Designing a nanobody against a Paracoccaceae ribosomal subunit interface protein

The surface this nanobody covers is a stretch of beta strands, together with the loops beside them and one side of a neighbouring helix. It mixes charged and polar side chains with hydrophobic patches, and belongs to a ribosomal subunit interface protein from Paracoccaceae.

Target sequence: MQKRRDDMQFQMNTGSDIHGDRHLVDDAEKIVTAALGHLAHRLSRLEVHLADVNGAKGGADDIRCTIEARPEGMKPLAVTHSDANAKAAMHGAAKKLRTLLDSEFGKLARR

Starting nanobody (VHH, 123 residues): QVQLVESGGGLVQAGGSLRLSCAASGFTDRIASMGWYRQAPGKEREFVAAIHLIVGITYYADSVKGRFTISRDNAKNTVYLQMNSLKPEDTAVYYCAVDPDGLLPYGLGFVYWGQGTQVTVSS

Predicted starting complex, target first:
Amino acid sequence: MQKRRDDMQFQMNTGSDIHGDRHLVDDAEKIVTAALGHLAHRLSRLEVHLADVNGAKGGADDIRCTIEARPEGMKPLAVTHSDANAKAAMHGAAKKLRTLLDSEFGKLARR
Amino acid sequence: QVQLVESGGGLVQAGGSLRLSCAASGFTDRIASMGWYRQAPGKEREFVAAIHLIVGITYYADSVKGRFTISRDNAKNTVYLQMNSLKPEDTAVYYCAVDPDGLLPYGLGFVYWGQGTQVTVSS
Repeated sequence: MQKRRDDMQFQMNTGSDIHGDRHLVDDAEKIVTAALGHLAHRLSRLEVHLADVNGAKGGADDIRCTIEARPEGMKPLAVTHSDANAKAAMHGAAKKLRTLLDSEFGKLARR
Repeated sequence: QVQLVESGGGLVQAGGSLRLSCAASGFTDRIASMGWYRQAPGKEREFVAAIHLIVGITYYADSVKGRFTISRDNAKNTVYLQMNSLKPEDTAVYYCAVDPDGLLPYGLGFVYWGQGTQVTVSS
């Protein structure tokens, strides 16, 4: 009963050293939006940045995910999470973003 | 292992300027955000400014907006705080802060602290 618009913009950026998982790039919006739940509807923009911070050494231990979000009524904000693989990094970053948004929207609703 | 090296503090007359630096080293993960907090005698440590090193978003406490500017040199894991139009109320120990998760102004993440540099603004 809530869909006012579907103009939330989603963008995915990968470092040149993220290789071999094109389907993960295609699924990133689904993974992040599912982790945010209903809070996703209060955002006008999401940007996801993935990088392999181990470089070309081939490890999956240090995938870094940064999610930049533009919430309604707030300055843009960002969170970062590193994990062993891209899906885990995106899920962890989205969970941190959800916690941050819950806290900050709670502050705005206080009045 | 983890080091935050602050510099640039000192004594300055009201209306003057100072530039603080903080260089970070020894972090096993890449640093997501860096910033500055300050603590005046008898007061709690308070937020001043922060920058997200990956996406470039900056944050300022209301009391310093328009007077202080935070900037970064990602190649060196270094941030700078240009402090203009200094007031006696800005007198404090200024601490560099690092948050690997990018949560500095929000108080939700783990923060590494520098040793602090004294800024004294005389009337």

All structures and binding effects here are computed, and none has been measured. Numbering runs sequentially along each chain and follows no antibody scheme. Each step makes replacements in the best design so far, and they are carried forward only if predicted binding improves.

Step 1. Status of D101E: predicted affinity falls far below that of the starting design. In CDR3, D101 makes a backbone-to-backbone hydrogen bond with target T80, and both packs against and forms a salt bridge with target K96. Glutamate keeps only the salt bridge. Its extra methylene probably makes it hard to pair the charges while holding the backbone in place, so keeping the charge is not enough.

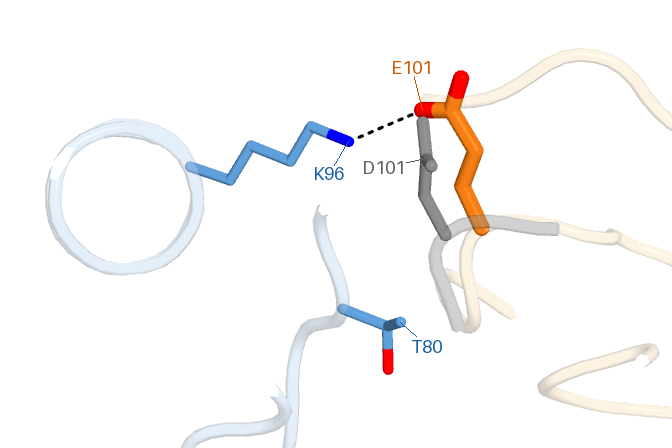
D101E beside target T80 and K96, with the old side chain gray, the new one orange and target residues blue. These views use one predicted model apiece and draw its polar contacts as dashes; the text counts only contacts that most of the models share.

Step 2. For Y59G, the predicted outcome is a large loss of affinity. Y59 in CDR2 lies against target K75, and an aromatic ring is a good partner for the long aliphatic part of a lysine. Glycine removes the ring and loosens the backbone. Either could explain why the variant has no reliable bound pose.

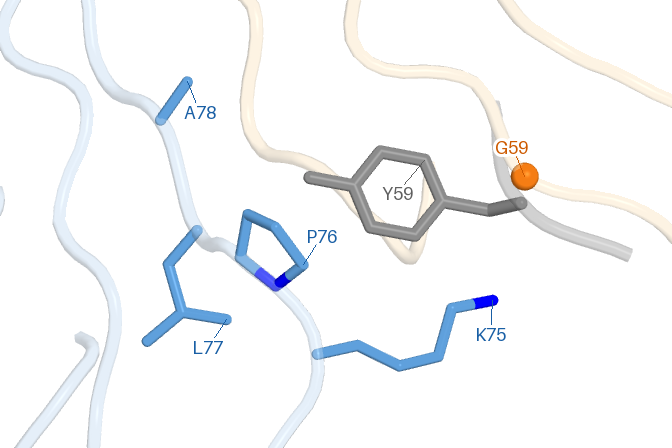
Y59G with target K75, P76, L77 and A78.

Step 3. It seems from the prediction that the I57S/L103M variant binds much less strongly than the best design so far. I57 in CDR2 rests on target E68, P76 and L77, while L103 in CDR3 meets target V79. Serine is small and polar for that mostly nonpolar contact, which makes it a plausible culprit. However, the docking is uncertain and methionine may share the blame.

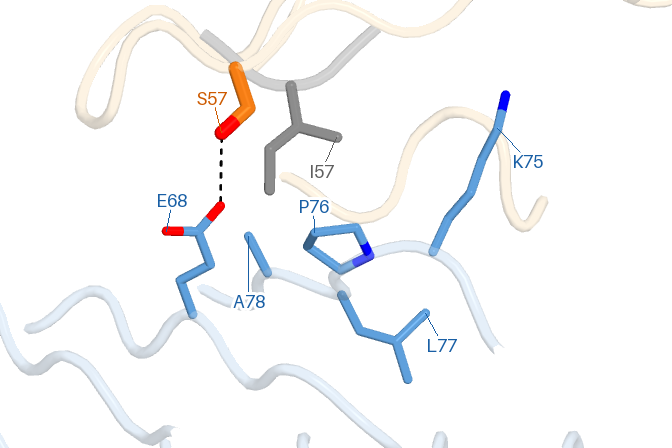
I57S with target E68, P76 and L77.

Step 4. Benchmarked against the best design so far, the H52W/I54S/D101W/L108W variant ranks far lower for predicted binding. In CDR2, H52 sits on target A78 and hydrogen-bonds to T80, and I54 covers target R64 and T66. In CDR3, D101 engages target T80 and K96, and L108 contacts target L100. Three tryptophans may crowd the interface while serine leaves a gap, but no dependable complex emerges to tell these effects apart.

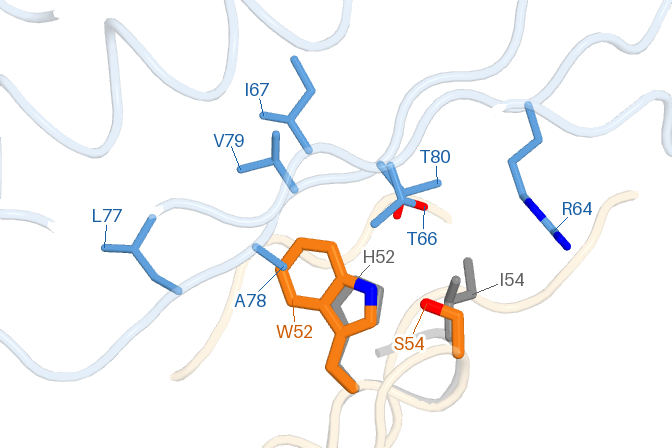
H52W and I54S overlaid on the earlier design's pose, near target R64, T66, A78 and T80.

Step 5. The H52D/I54Q/G102W/Y106M variant, set against the best design so far, is predicted to be a much weaker binder, and its placement is unresolved. The CDR2 replacements put a charge and an amide against the target's strands. In CDR3, tryptophan replaces a glycine that only grazes target A78, and methionine replaces the ring spanning target L77, L100 and E104. Any of these could be costly.

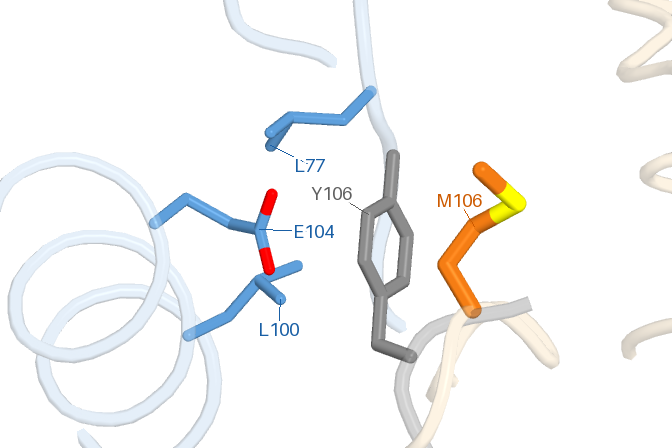
Y106M overlaid on the earlier design's pose, with target L77, L100 and E104.

Step 6. Y106K may render the binder far less potent than the best design so far, according to the prediction. Lysine could in principle pair with target E104, yet the variant settles into no convincing pose. The likely reason is that the tyrosine ring also covers target L77 and L100, and a thin, charged chain is a poor substitute against two leucines.

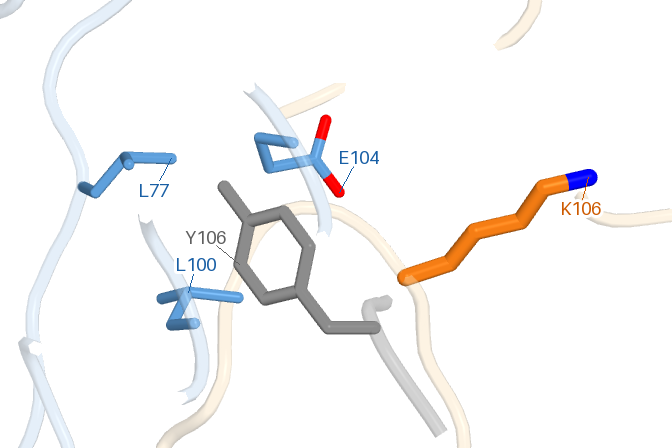
Y106K with target L77, L100 and E104.

Step 7. Status of R30W/V55N/T58Y/L103F: computed affinity drops sharply from the best design so far. R30 in CDR1 has no lasting target contact at this stage. In CDR2, V55 leans on target H49 and E68, and T58 makes a backbone hydrogen bond to target K75. L103 contacts target V79. Added aromatic bulk or the polar replacement of valine could upset this fit, but without a trustworthy pose the cause stays open.

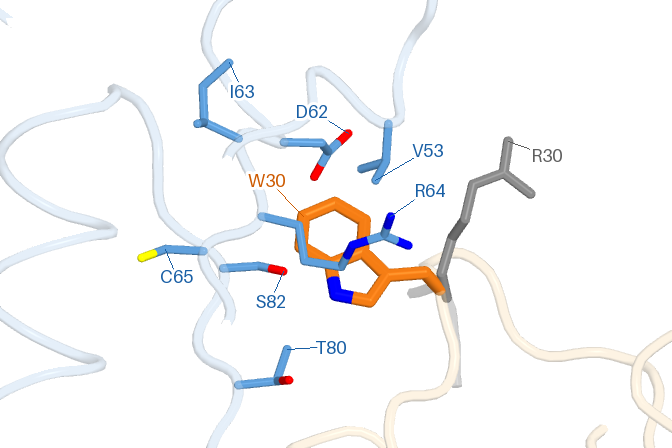
R30W overlaid on the earlier design's pose, near target V53, D62 and R64.

Step 8. For I31F, the predicted outcome is a gain of affinity, and this variant becomes the best design so far. Neither isoleucine nor phenylalanine at this CDR1 position touches the target consistently. Elsewhere, binder H52 gains packing on target T66, while binder L103 and L108 ease away from target V79 and L100. The contacts do not explain the gain, though the ring might act indirectly by reshaping the loops.

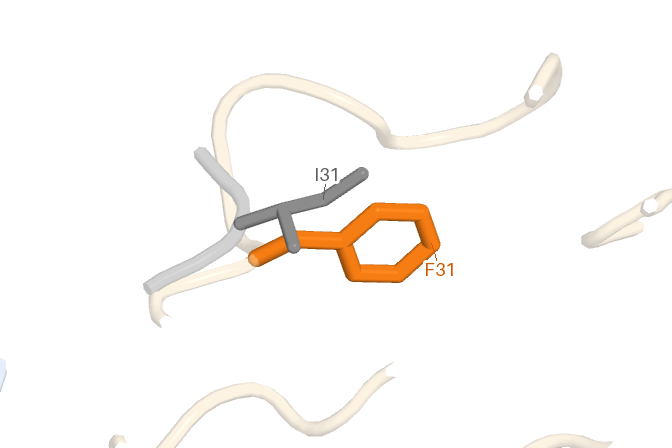
I31F, with no target residue close enough to be drawn.

Step 9. It seems that the R30L/I57R/Y59V/Y106R variant binds far less strongly in the model than the best design so far, with no clear docking position. Binder R30 now hydrogen-bonds to target N54 and the backbone of D61, which a leucine side chain cannot do. Valine removes the Y59 ring, which lies on target K75 and hydrogen-bonds to the P76 backbone. The new arginines bring charge to largely nonpolar contacts. The result fits steps 2 and 6 without isolating a cause.

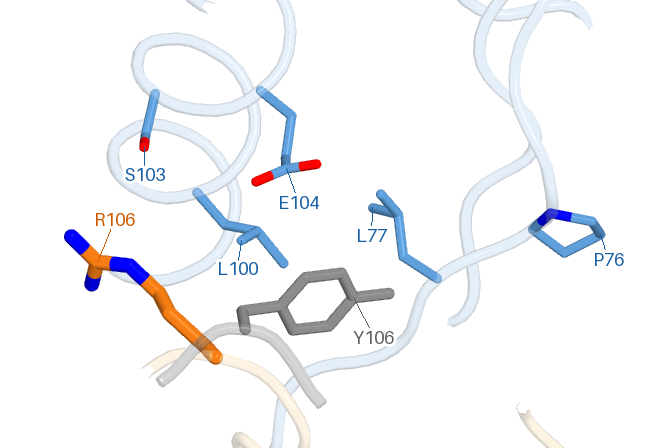
Y106R overlaid on the earlier design's pose, with target L77, L100 and E104.

Step 10. Benchmarked against the best design so far, the D29P/A32P/L103I/L108M variant ranks much lower for predicted binding. In CDR1, D29 makes a backbone hydrogen bond to target R64, and A32 nestles against target T80. Proline restricts the backbone and lacks an amide hydrogen, so two of them could distort this loop. The leucines only brush the target, making them less likely suspects, but the variant's pose is too uncertain to confirm that.

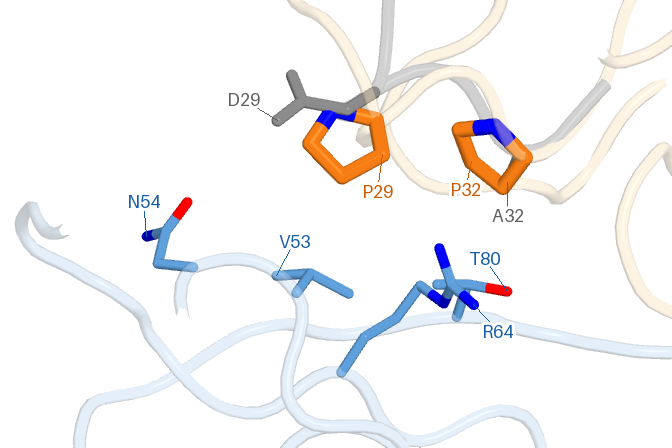
D29P and A32P with target V53, N54, R64 and T80.

Step 11. The D101Q variant, set against the best design so far, is a far weaker binder in the prediction and cannot be placed reliably. Glutamine is longer than aspartate and has no charge to pair with target K96. Since glutamate also does badly, the shared extra length may be the problem, perhaps by disturbing the backbone bond to target T80.

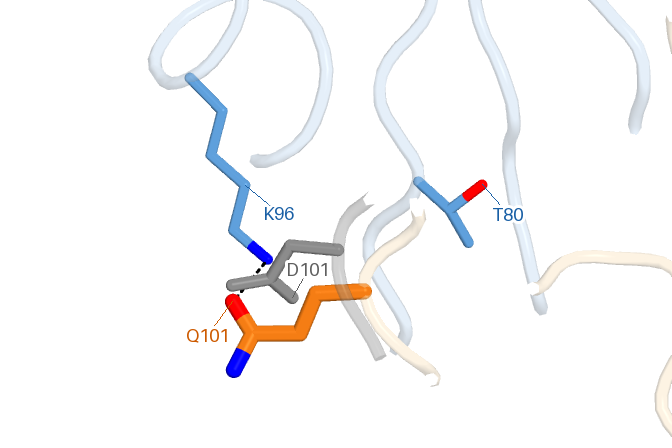
D101Q with target T80 and K96.

Step 12. G102N may render the binder much less potent than the best design so far, the model suggests, and it leaves the bound pose undefined. G102 hardly meets target A78, so lost contact is an unlikely explanation. It does sit directly after D101, where the loop may need glycine's flexibility or have no room for a side chain.

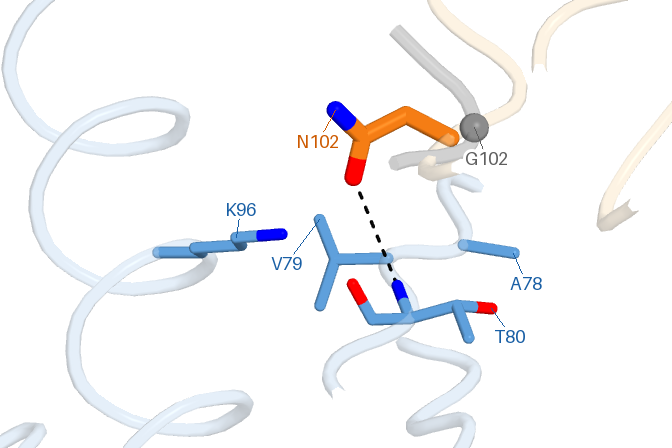
G102N with target A78, V79, T80 and K96.

Step 13. Status of D29K: predicted affinity stays about level with the best design so far, so D29 is kept. Lysine makes the same backbone hydrogen bond to target R64 as aspartate. Reversing the charge near an arginine might be expected to matter, but a contact made through the main chain can tolerate very different side chains.

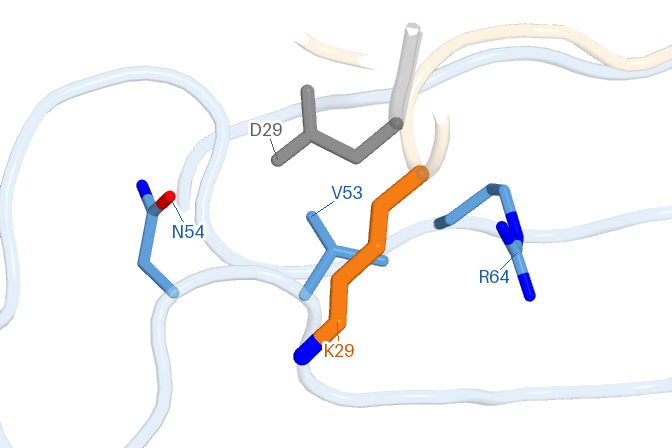
D29K with target V53, N54 and R64.

Step 14. For R30Q/I57V/D101Y/Y106S, the predicted outcome is a steep loss of affinity, with no credible complex. Glutamine shortens the reach toward target N54 and D61, and valine trims the contact with target E68 and P76. The other replacements remove the aspartate facing target K96 and the ring over target L77 and L100. Both of those positions are sensitive when changed alone, so they are the likelier causes.

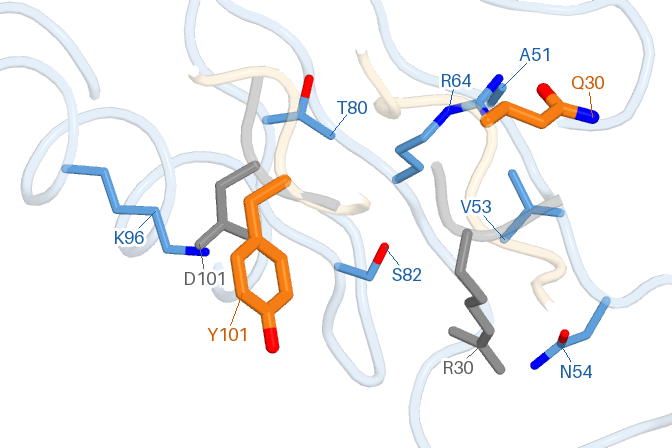
D101Y and R30Q overlaid on the earlier design's pose, with target N54, R64, T80 and K96.

Step 15. It seems that the I57F/P100R variant binds more strongly in the model than the best design so far, and both replacements are carried forward. I57 contacts target E68 and P76, and phenylalanine extends that coverage to L77 and A78. In CDR3, arginine only skims target T80, as proline does. Binder H52 loses its packing on target T66, and Y59 its packing on target K75. The broader hydrophobic contact is an appealing explanation, but an effect of R100 cannot be excluded.

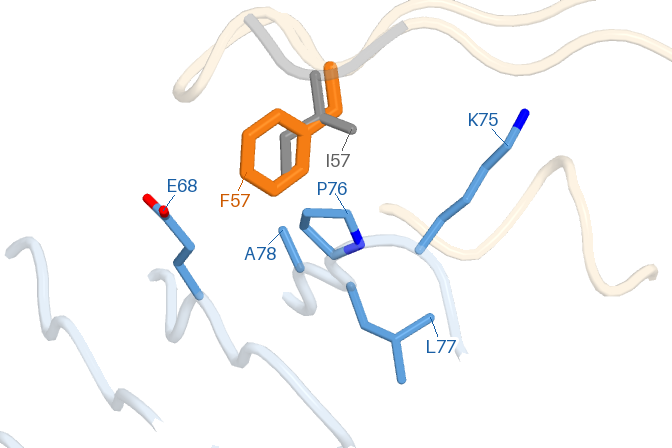
I57F with target E68, P76, L77 and A78.

Step 16. Benchmarked against the best design so far, the V55T variant ranks far lower for predicted binding. Valine here packs against target H49, whereas threonine contacts target E68 instead. The two are nearly the same shape, with a hydroxyl in place of a methyl. That suggests the position needs a nonpolar surface against the histidine.

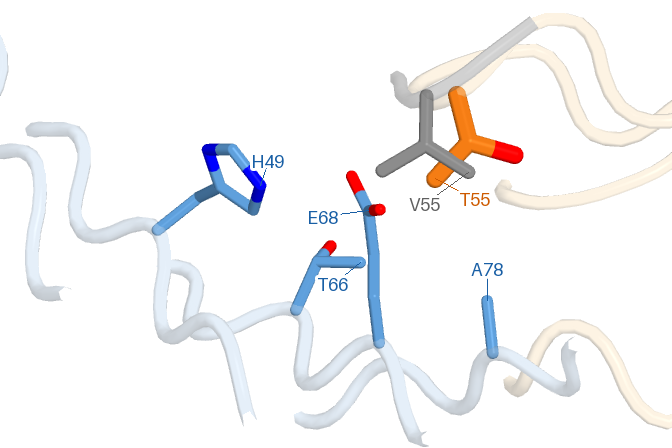
V55T with target H49, T66, E68 and A78.

Step 17. The A32L/D101F variant, set against the best design so far, is expected to be a much weaker binder, and its docking is unreliable. A32 and D101 both meet target T80, and both replacements add bulk there. Phenylalanine also cannot form the salt bridge to target K96. Because position 101 is already sensitive on its own, this says little about leucine at 32.

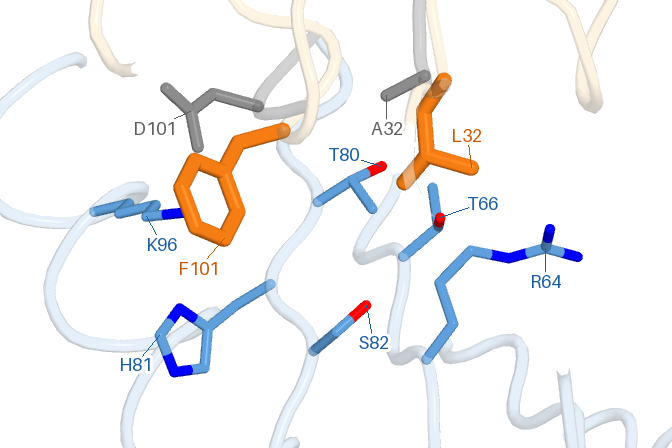
D101F and A32L overlaid on the earlier design's pose, with target R64, T80 and K96.

Step 18. H52N/F57I/P105Y/L108G may render the binder more potent than the best design so far, going by the prediction, and all four replacements are kept. Asparagine gives up the H52 hydrogen bond to target T80 and only grazes A78. The restored isoleucine holds target E68, P76 and L77 but releases A78. In CDR3, position 105 has no stable target contact before or after, and glycine drops the faint touch of L108 on target L100. Meanwhile, binder I54, V55 and Y59 gain packing on target H49, E68 and K75, respectively. Smaller side chains may let CDR2 seat better, though no single replacement can be credited.

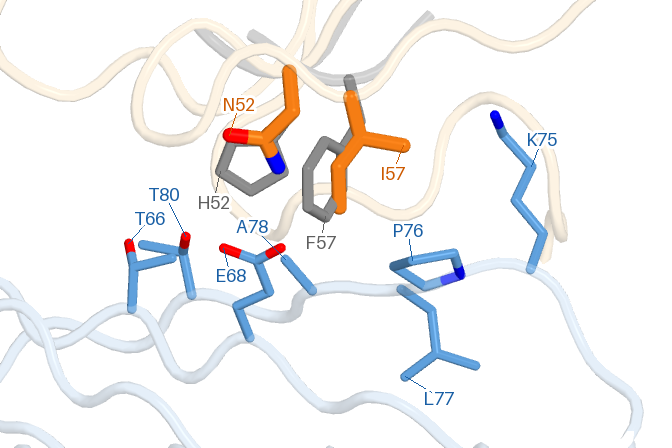
F57I and H52N with target E68, P76, L77, A78 and T80.

Step 19. Status of I54N: predicted affinity is lower than in the best design so far, so isoleucine stays. I54 packs on target H49, R64 and T66. Asparagine keeps the packing on R64 and T66 and adds hydrogen bonds to them and to target T80, but loses H49. Those bonds probably fail to repay the lost nonpolar contact and the cost of stripping water from an amide.

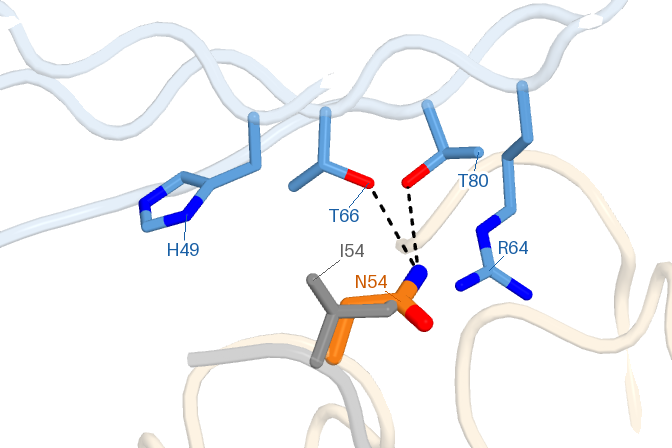
I54N with target H49, R64, T66 and T80.

The best design overall is the one from step 18. It carries I31F, H52N, P100R, P105Y and L108G, has a confidently modelled interface, and is predicted to bind far better than the start.

Final sequence: QVQLVESGGGLVQAGGSLRLSCAASGFTDRFASMGWYRQAPGKEREFVAAINLIVGITYYADSVKGRFTISRDNAKNTVYLQMNSLKPEDTAVYYCAVDRDGLLYYGGGFVYWGQGTQVTVSS

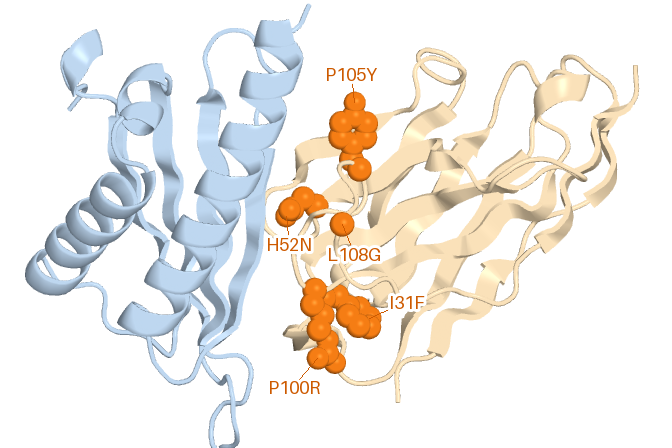
The whole final complex, with the target pale blue, the binder pale orange and side chains that differ from the start as orange spheres.

So what does this target want from a binder? On the strands, the predictions favor nonpolar CDR2 side chains: I54 over target H49, R64 and T66, V55 against target H49 and E68, and isoleucine or phenylalanine at 57 over target E68, P76 and L77. They also favor an aromatic Y59 along target K75, next to the backbone bond made by binder T58.

In CDR3, they favor a short aspartate at 101, whose backbone pairs with target T80. That bond persists in the final model, whereas the salt bridge to target K96 is not among its steady contacts. Glycine is preferred at 102, and the Y106 ring spans target L77, L100 and E104. In CDR1, A32 sits against target T80, and R30 packs on target V53 and D61 and hydrogen-bonds to the A60 and D61 backbone, though neither is tested alone. Position 29 binds through its backbone and accepts either charge.

The predictions argue against lengthening residue 101, adding a side chain at 102, removing the rings at 59 or 106, and making 54 or 55 polar, even when that adds hydrogen bonds. The room for change appears to lie mostly beside these core contacts, at binder positions 31, 52, 100, 105 and 108, of which only 31 is shown to help on its own.